Researcher: The target is a nitrogen regulatory protein from Alphaproteobacteria.

Target sequence: MKISNFISPDDLFIRLKANSKKQVLQEMVKLAASRASHIDQREVFDLLIDRERLGCTGIGKGIAIPHTRCSLASNEVNPIAILATLDKAIDFEASDDEPVDIVFMLLAPDTGGGEHLTVLALASRLLSTEGIADNLRKATTVDEAWSAILNAGNAVAAA

Starting minibinder: MSEEELEELAREEQRRLWRRLQKYLDKYPPETAELIEELYEENEGTEQGFRFYHLFFIDVFRQ

Predicted structure:
């Protein structure tokens, strides 16, 4: 099972402008709403904030994986994922005190089983792979970022 | 207590925490459990292992 089963190049956004944790989450919810129907942006933002209050989703080295269960279209059984790099690293209150500039947001349907946990684990494995963060930070186009993801995915599978 | 002894205690605590999480993973598809176990094995004895434990722990216990 690979992360490319759950994201595509259309889910990648490069060098987003945002100055705070809340602004990053608001922008990424807006991006998800542009890609999917029936997303209540205020509700999803509040749910993401509520999840972060239970424990920060930073996984170190400038990477965070904000996520929540939420209401999606009645026939939507798959999680929605957005991967973004930020133009400037921001304070995400990460446990290692490093600012965050790579964010993988995951929205899981309320009706799903444990599929979001699978995607969360895949994203964690990918984003902790040596070299992926540097390659994502260097990327200036979606194609460059997607190539970095595919190459890291191949290295993990070969191990 | 020496630095080496503290590191060994941290590794033993990490193993204990992951064993507890494994019991709750039985509720999920085998593929998901295997993937999370692979993350543990790849990061055993590191701070990254603790970050992944805490990340998954909150989601598993909210079920």

Modeller: However plausible they look, the structures and binding effects here are computed, not measured.

Researcher: The first trial is I58F, in the binder's third helix. How does it compare with the starting design, our reference?

Modeller: It ranks about the same, so the reference stays. Both side chains lie against target R51 and L54, and the larger ring finds no new partner.

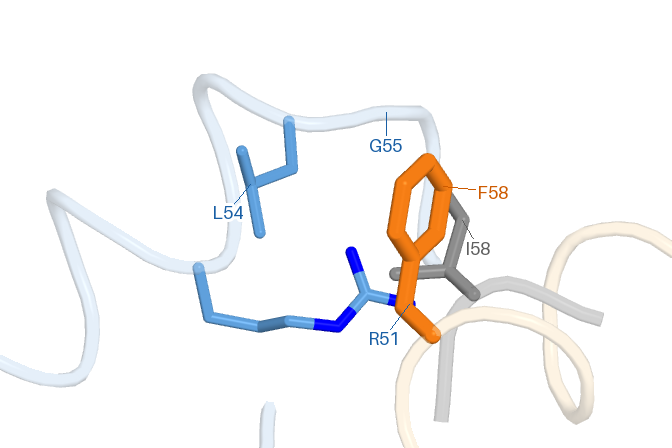
Binder I58F beside target R51, L54 and G55, with the old side chain gray, the new one orange and target residues blue. The close-ups each come from a single predicted structure, whose polar contacts are dashed; the text follows the consensus of the predictions, so the two can differ.

Researcher: What about Y28F in a binder loop, with L35Y in the second helix?

Modeller: That is a predicted loss. Binder L35 nestles against target A121, L122 and R125. Tyrosine keeps L122, touches T118 and hydrogen-bonds to the M1 backbone, but leaves A121 and R125. Binder F28 holds target L117 and loses G114. The tyrosine may be too bulky, though the replacements aren't tested separately.

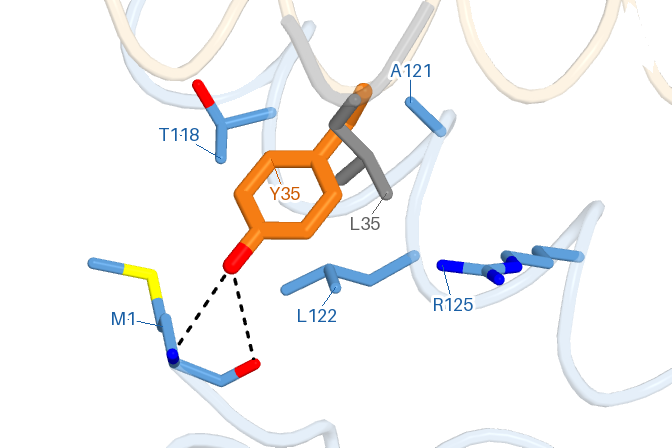
Binder L35Y with target M1, T118, A121, L122 and R125.

Researcher: And L35M, with F56M and D59V in the third helix?

Modeller: The design is less likely to bind, by the model. Binder M35 keeps leucine's partners, while M56 trades target A121 for L117. Binder V59 touches target H67, H116 and L117 but cannot make aspartate's salt bridge to target R51 or hydrogen bond to H67. Losing those bonds, or the ring at 56, could explain it.

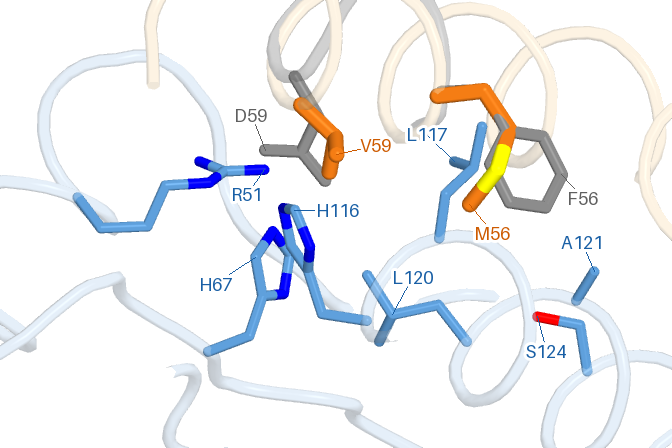
Binder D59V and F56M among target R51, H67, H116, L117, L120, A121 and S124.

Researcher: Suppose Y28F comes with E31K, in the second helix.

Modeller: The ranking holds level. Without its hydroxyl, binder residue 28 still meets target G114 and L117, and residue 31 touches target M1 with either charge. Neither feature seems essential.

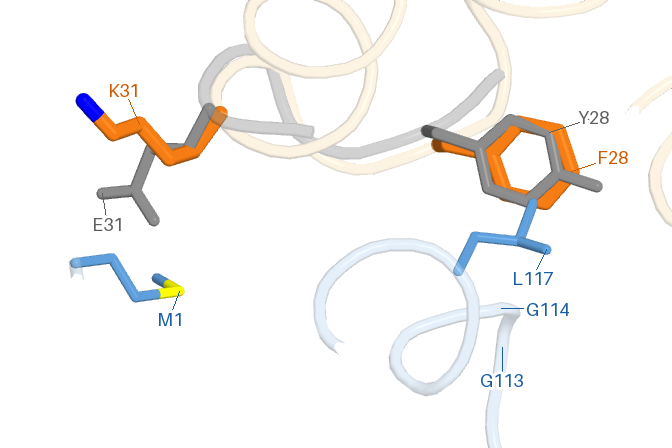
Binder Y28F and E31K near target M1, G113, G114 and L117.

Researcher: What does F52M do in the third helix?

Modeller: There is no predicted change to speak of. Methionine covers target I59 and S124 as phenylalanine does, suggesting that a flexible nonpolar chain can stand in for this ring.

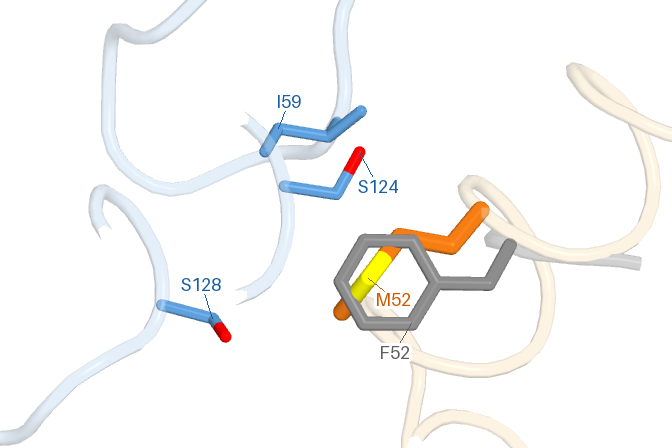
Binder F52M with target I59, S124 and S128.

Researcher: How about W18Y in the first helix, plus L35I and F52L?

Modeller: Together they rank about even with the reference. Binder residue 18 has no lasting target contact either way, and I35 keeps leucine's partners. Binder L52 holds target I59 but lets go of S124, at no evident net cost.

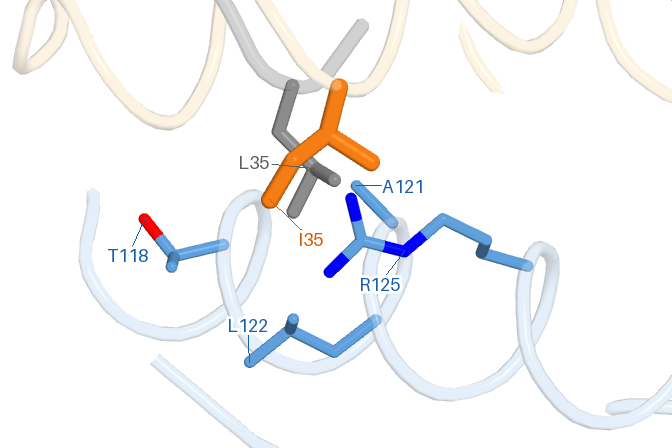
Binder L35I against target T118, A121, L122 and R125.

Researcher: Next is L25A in the first helix with R62T in the third.

Modeller: The pair ranks worse. Binder L25 only grazes target L117, and alanine falls away. Binder T62 removes a positive charge near target R51, but scarcely reaches L54, which arginine's long chain rests against. Lost packing may outweigh the eased repulsion, or alanine may support the binder's fold less well.

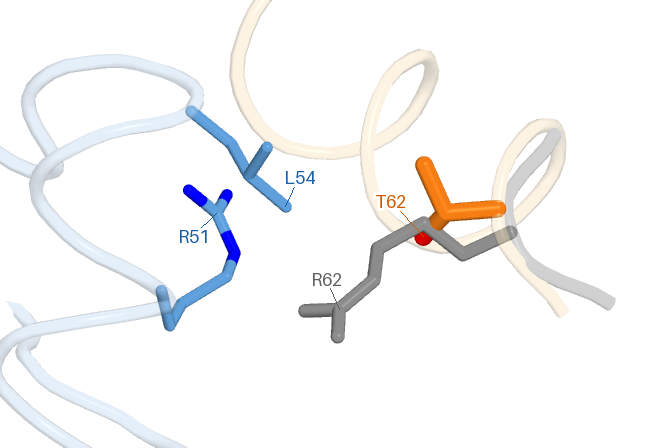
Binder R62T near target R51 and L54.

Researcher: What about E31D alone?

Modeller: It is about as likely to bind, by the model. The shorter acid just brushes target M1, so glutamate's fuller contact appears to count for little.

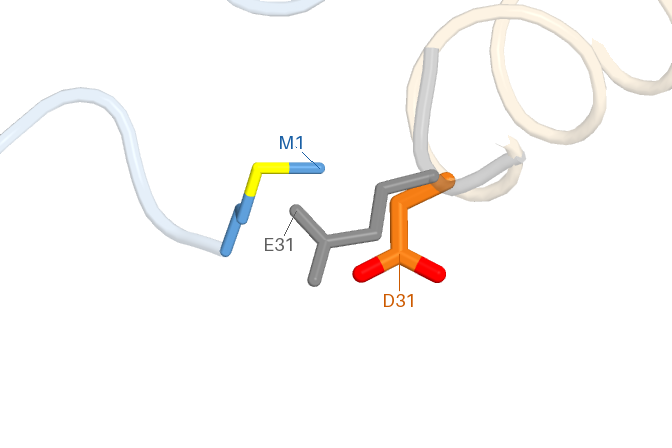
Binder E31D beside target M1.

Researcher: And I36K, in the second helix?

Modeller: That is a large predicted loss. Binder I36 sits against target L117, and with lysine the model cannot place the binder reliably. There are no new contacts to interpret, but burying a charge beside a leucine would plausibly be costly.

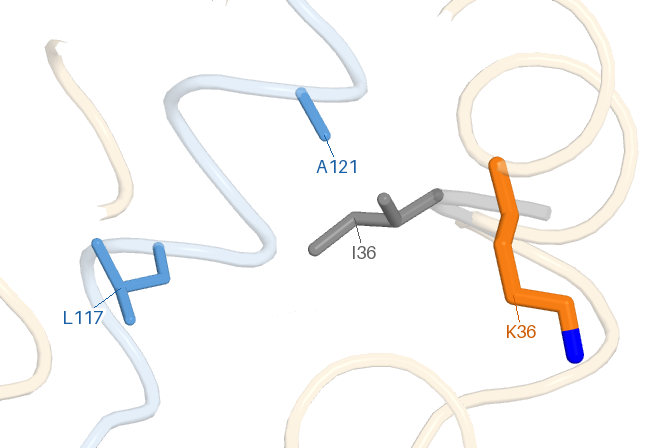
Binder I36K with target L117 and A121.

Researcher: On the same helix, what do L35T and L39Q give?

Modeller: The design ranks far worse, and its position on the target is uncertain. Between them, the binder's leucines cover target A121, L122, S124 and R125. Polar replacements probably spoil that greasy helix face, though their separate effects are unknown.

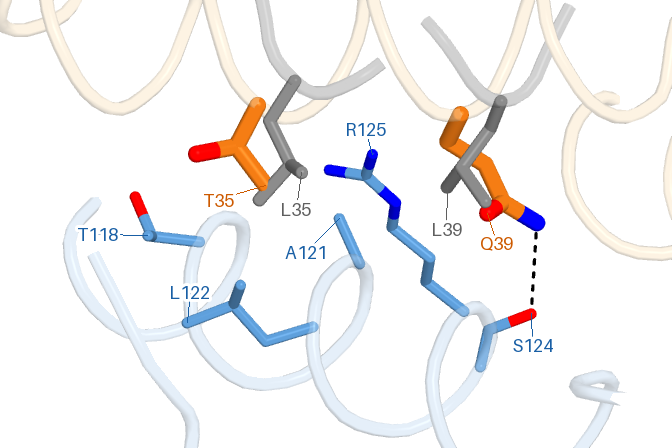
Binder L35T and L39Q with target T118, A121, L122, S124 and R125.

Researcher: What if Y28F is paired with E42R, in the second helix?

Modeller: The prediction is essentially unchanged. Binder F28 retains target G114 and L117. Binder E42 only skims target R125, and arginine skims R125, T129 and V156, perhaps too loosely for charge to matter.

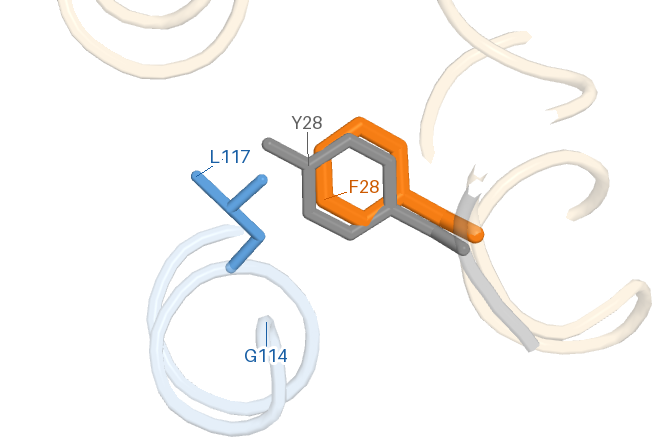
Binder Y28F beside target G114 and L117.

Researcher: Now R51N and D59E, both in the binder's third helix.

Modeller: This is a predicted gain, and it becomes the reference. Binder N51 keeps arginine's contact with target I59, drops G60 and hydrogen-bonds to S95. Binder E59 preserves the salt bridge to target R51 and the hydrogen bond to H67, while adding a hydrogen bond to H116 and contact with L120. The longer acid may reach this polar cluster better, but either replacement could be responsible.

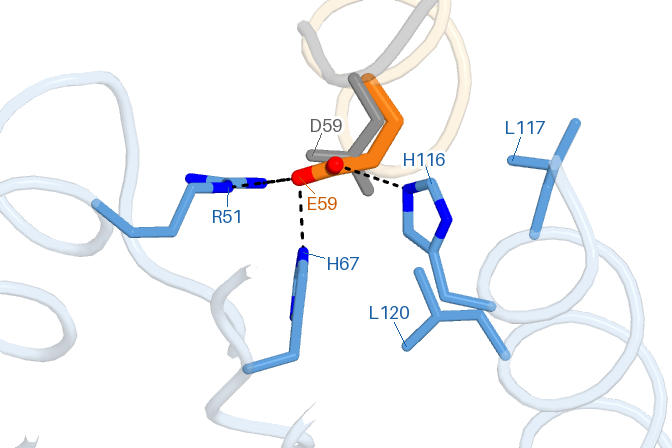
Binder D59E among target R51, H67, H116, L117 and L120.

Researcher: From there, how do F52H and E59Y fare?

Modeller: They make binding less likely, by the model. Binder H52 stays against target I59 and adds hydrogen bonds to S124 and S128. Binder Y59 spreads across target H67, R69, H116, L117 and L120, but forfeits the R51 salt bridge and the H67 hydrogen bond. The wider contact may not repay those losses, or histidine may be too polar for its site.

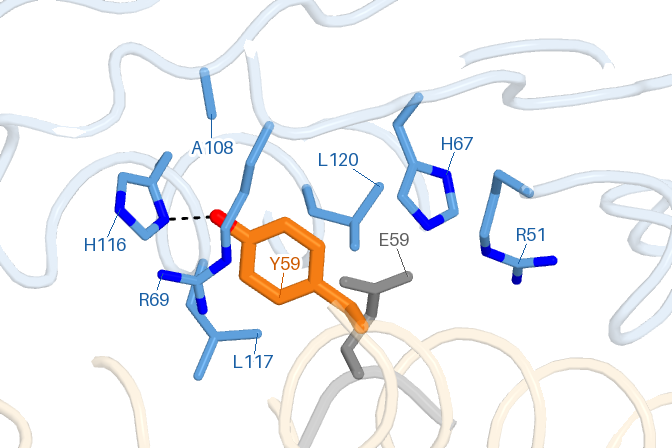
Binder E59Y with target R51, H67, R69, A108, H116, L117 and L120.

Researcher: What about R20E, E42N and Q48R, one in each helix?

Modeller: The ranking hardly moves. Binder residue 20 stays clear of the target, and N42 gives up a faint contact with target R125. Binder R48 keeps glutamine's hydrogen bond to the target I59 backbone, adds one to the G60 backbone and touches S128. It also approaches positively charged target K61, which may cancel any benefit.

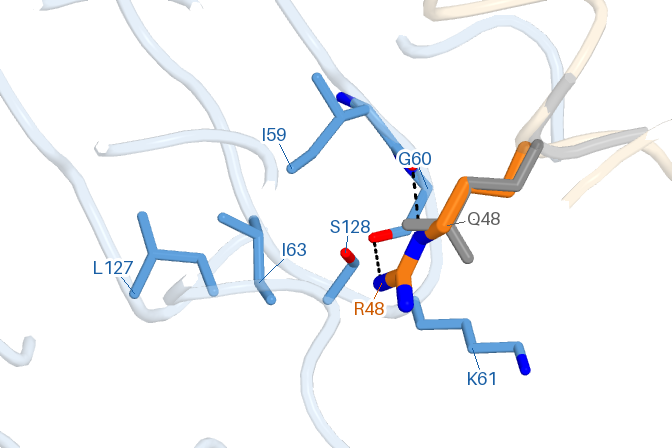
Binder Q48R near target I59, G60, K61, I63, L127 and S128.

Researcher: And Y28L, F56W and E59M together?

Modeller: They rank worse. Binder L28 loses target G114, and W56 keeps L117 and L120 but loses A121. Binder M59 lies among target H67, L106, H116 and L120 without glutamate's salt bridge or hydrogen bonds. That fits a preference for an acid at 59, though accompanying replacements blur the evidence each time.

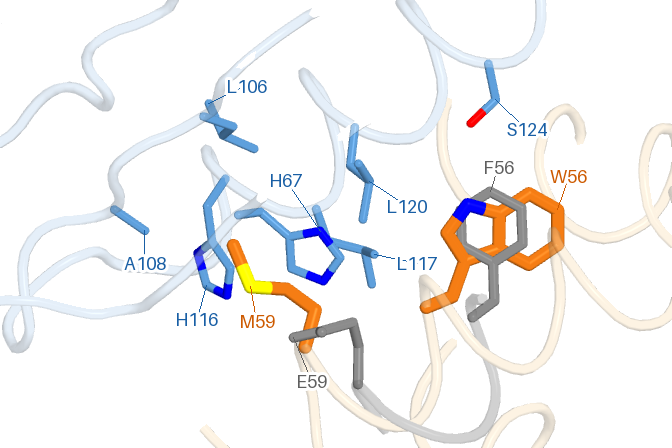
Binder E59M and F56W with target H67, L106, A108, H116, L117, L120 and S124.

Researcher: What does L35I do by itself?

Modeller: The design is more likely to bind, by the model, and becomes the reference. Isoleucine meets the same target residues, A121, L122 and R125, so the contacts don't explain it. Its branching may fit more snugly. The earlier level result came with other replacements and a different reference.

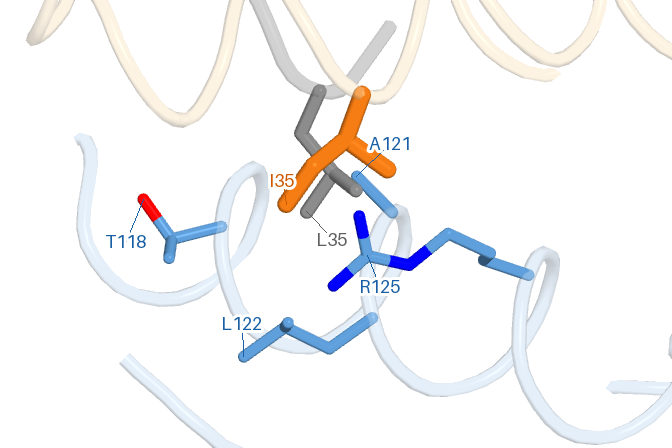
Binder L35I alongside target T118, A121, L122 and R125.

Researcher: How does F56L combined with I58F compare?

Modeller: It comes out as a predicted loss. Binder F56 spans target L117, L120 and A121, whereas leucine holds only L120. Binder F58 keeps target R51 and L54, but binder E59 loses its salt bridge and R62 slips off target L54. The smaller side chain at 56 may underfill the site.

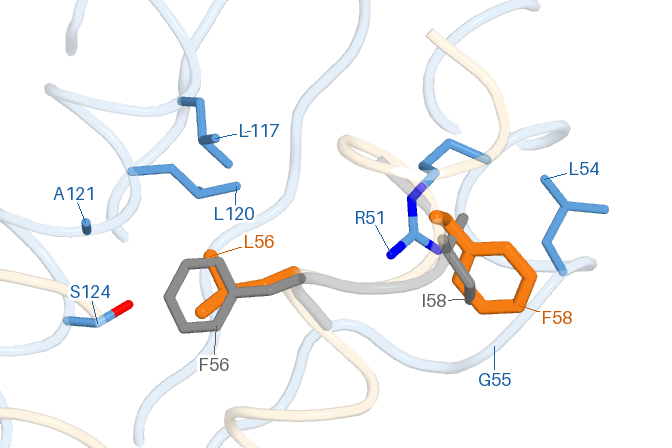
Binder F56L and I58F with target R51, L54, G55, L117, L120, A121 and S124.

Researcher: And F56L alone?

Modeller: It ranks far worse. Leucine makes only glancing contact with target L117. Binder I36 and V60 also lose that residue, and binder F52 leaves target I59. This isolates F56 and suggests that its ring steadies the surrounding interface. Why the loss is smaller alongside I58F is unclear.

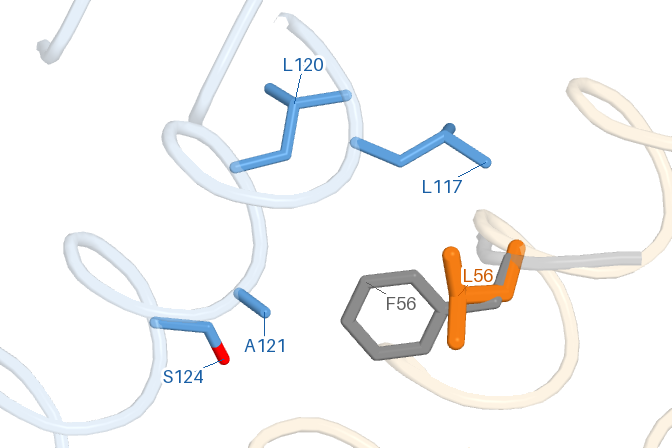
Binder F56L near target L117, L120, A121 and S124.

Researcher: What happens with L25Y, Y28F and Q48M?

Modeller: The combination is a predicted gain and becomes the reference. Binder Y25 loses leucine's faint touch on target L117, while F28 keeps L117 without G114. Binder Q48 only brushes target I59, G60 and D96 in the preceding reference, whereas methionine settles against I59, K61 and S128. Binder N51 gains a hydrogen bond to the target I59 backbone and F52 reaches S128, although binder T32 and I36 lose target L117. Closer packing around target I59 may help, but no single replacement can take the credit.

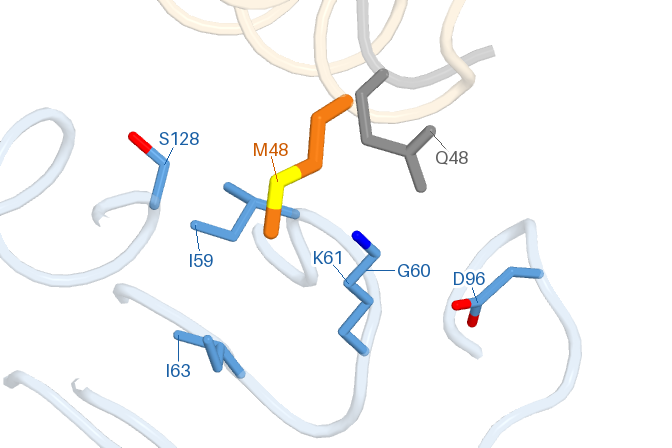
Binder Q48M among target I59, G60, K61, I63, D96 and S128.

Researcher: Which design is best overall?

Modeller: That last one, carrying L25Y, Y28F, L35I, Q48M, R51N and D59E. It ranks far better than the start, and its interface is modelled with confidence.

Final sequence: MSEEELEELAREEQRRLWRRLQKYYDKFPPETAEIIEELYEENEGTEMGFNFYHLFFIEVFRQ

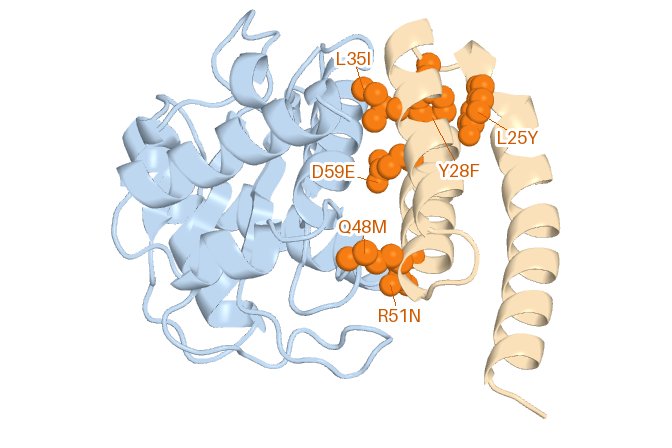
The final complex, with the target pale blue, the binder pale orange and side chains that differ from the start as orange spheres.

Researcher: So what does this target want from a binder?

Modeller: The predictions favor a nonpolar face against the target helix running from L117 to R125. On the binder, that means phenylalanine at 56, isoleucine at 35 and hydrophobic side chains at 36 and 39, with E38 pairing with target R125 alongside.

They also favor an acid at binder 59, facing target R51 and H67. Around target I59, the best design offers methionine at 48, a hydrogen-bonding asparagine at 51 and a sizeable nonpolar residue at 52. The choices at 48, 51 and 59 rest on combined replacements, so they are less certain. Binder positions 31 and 42 appear tolerant.

The clearest things to avoid, by the model, are leucine at binder 56, lysine at 36, and polar residues at 35 and 39 together. Designs that drop the acid at 59, put tyrosine at 35 or shorten both 25 and 62 also rank worse.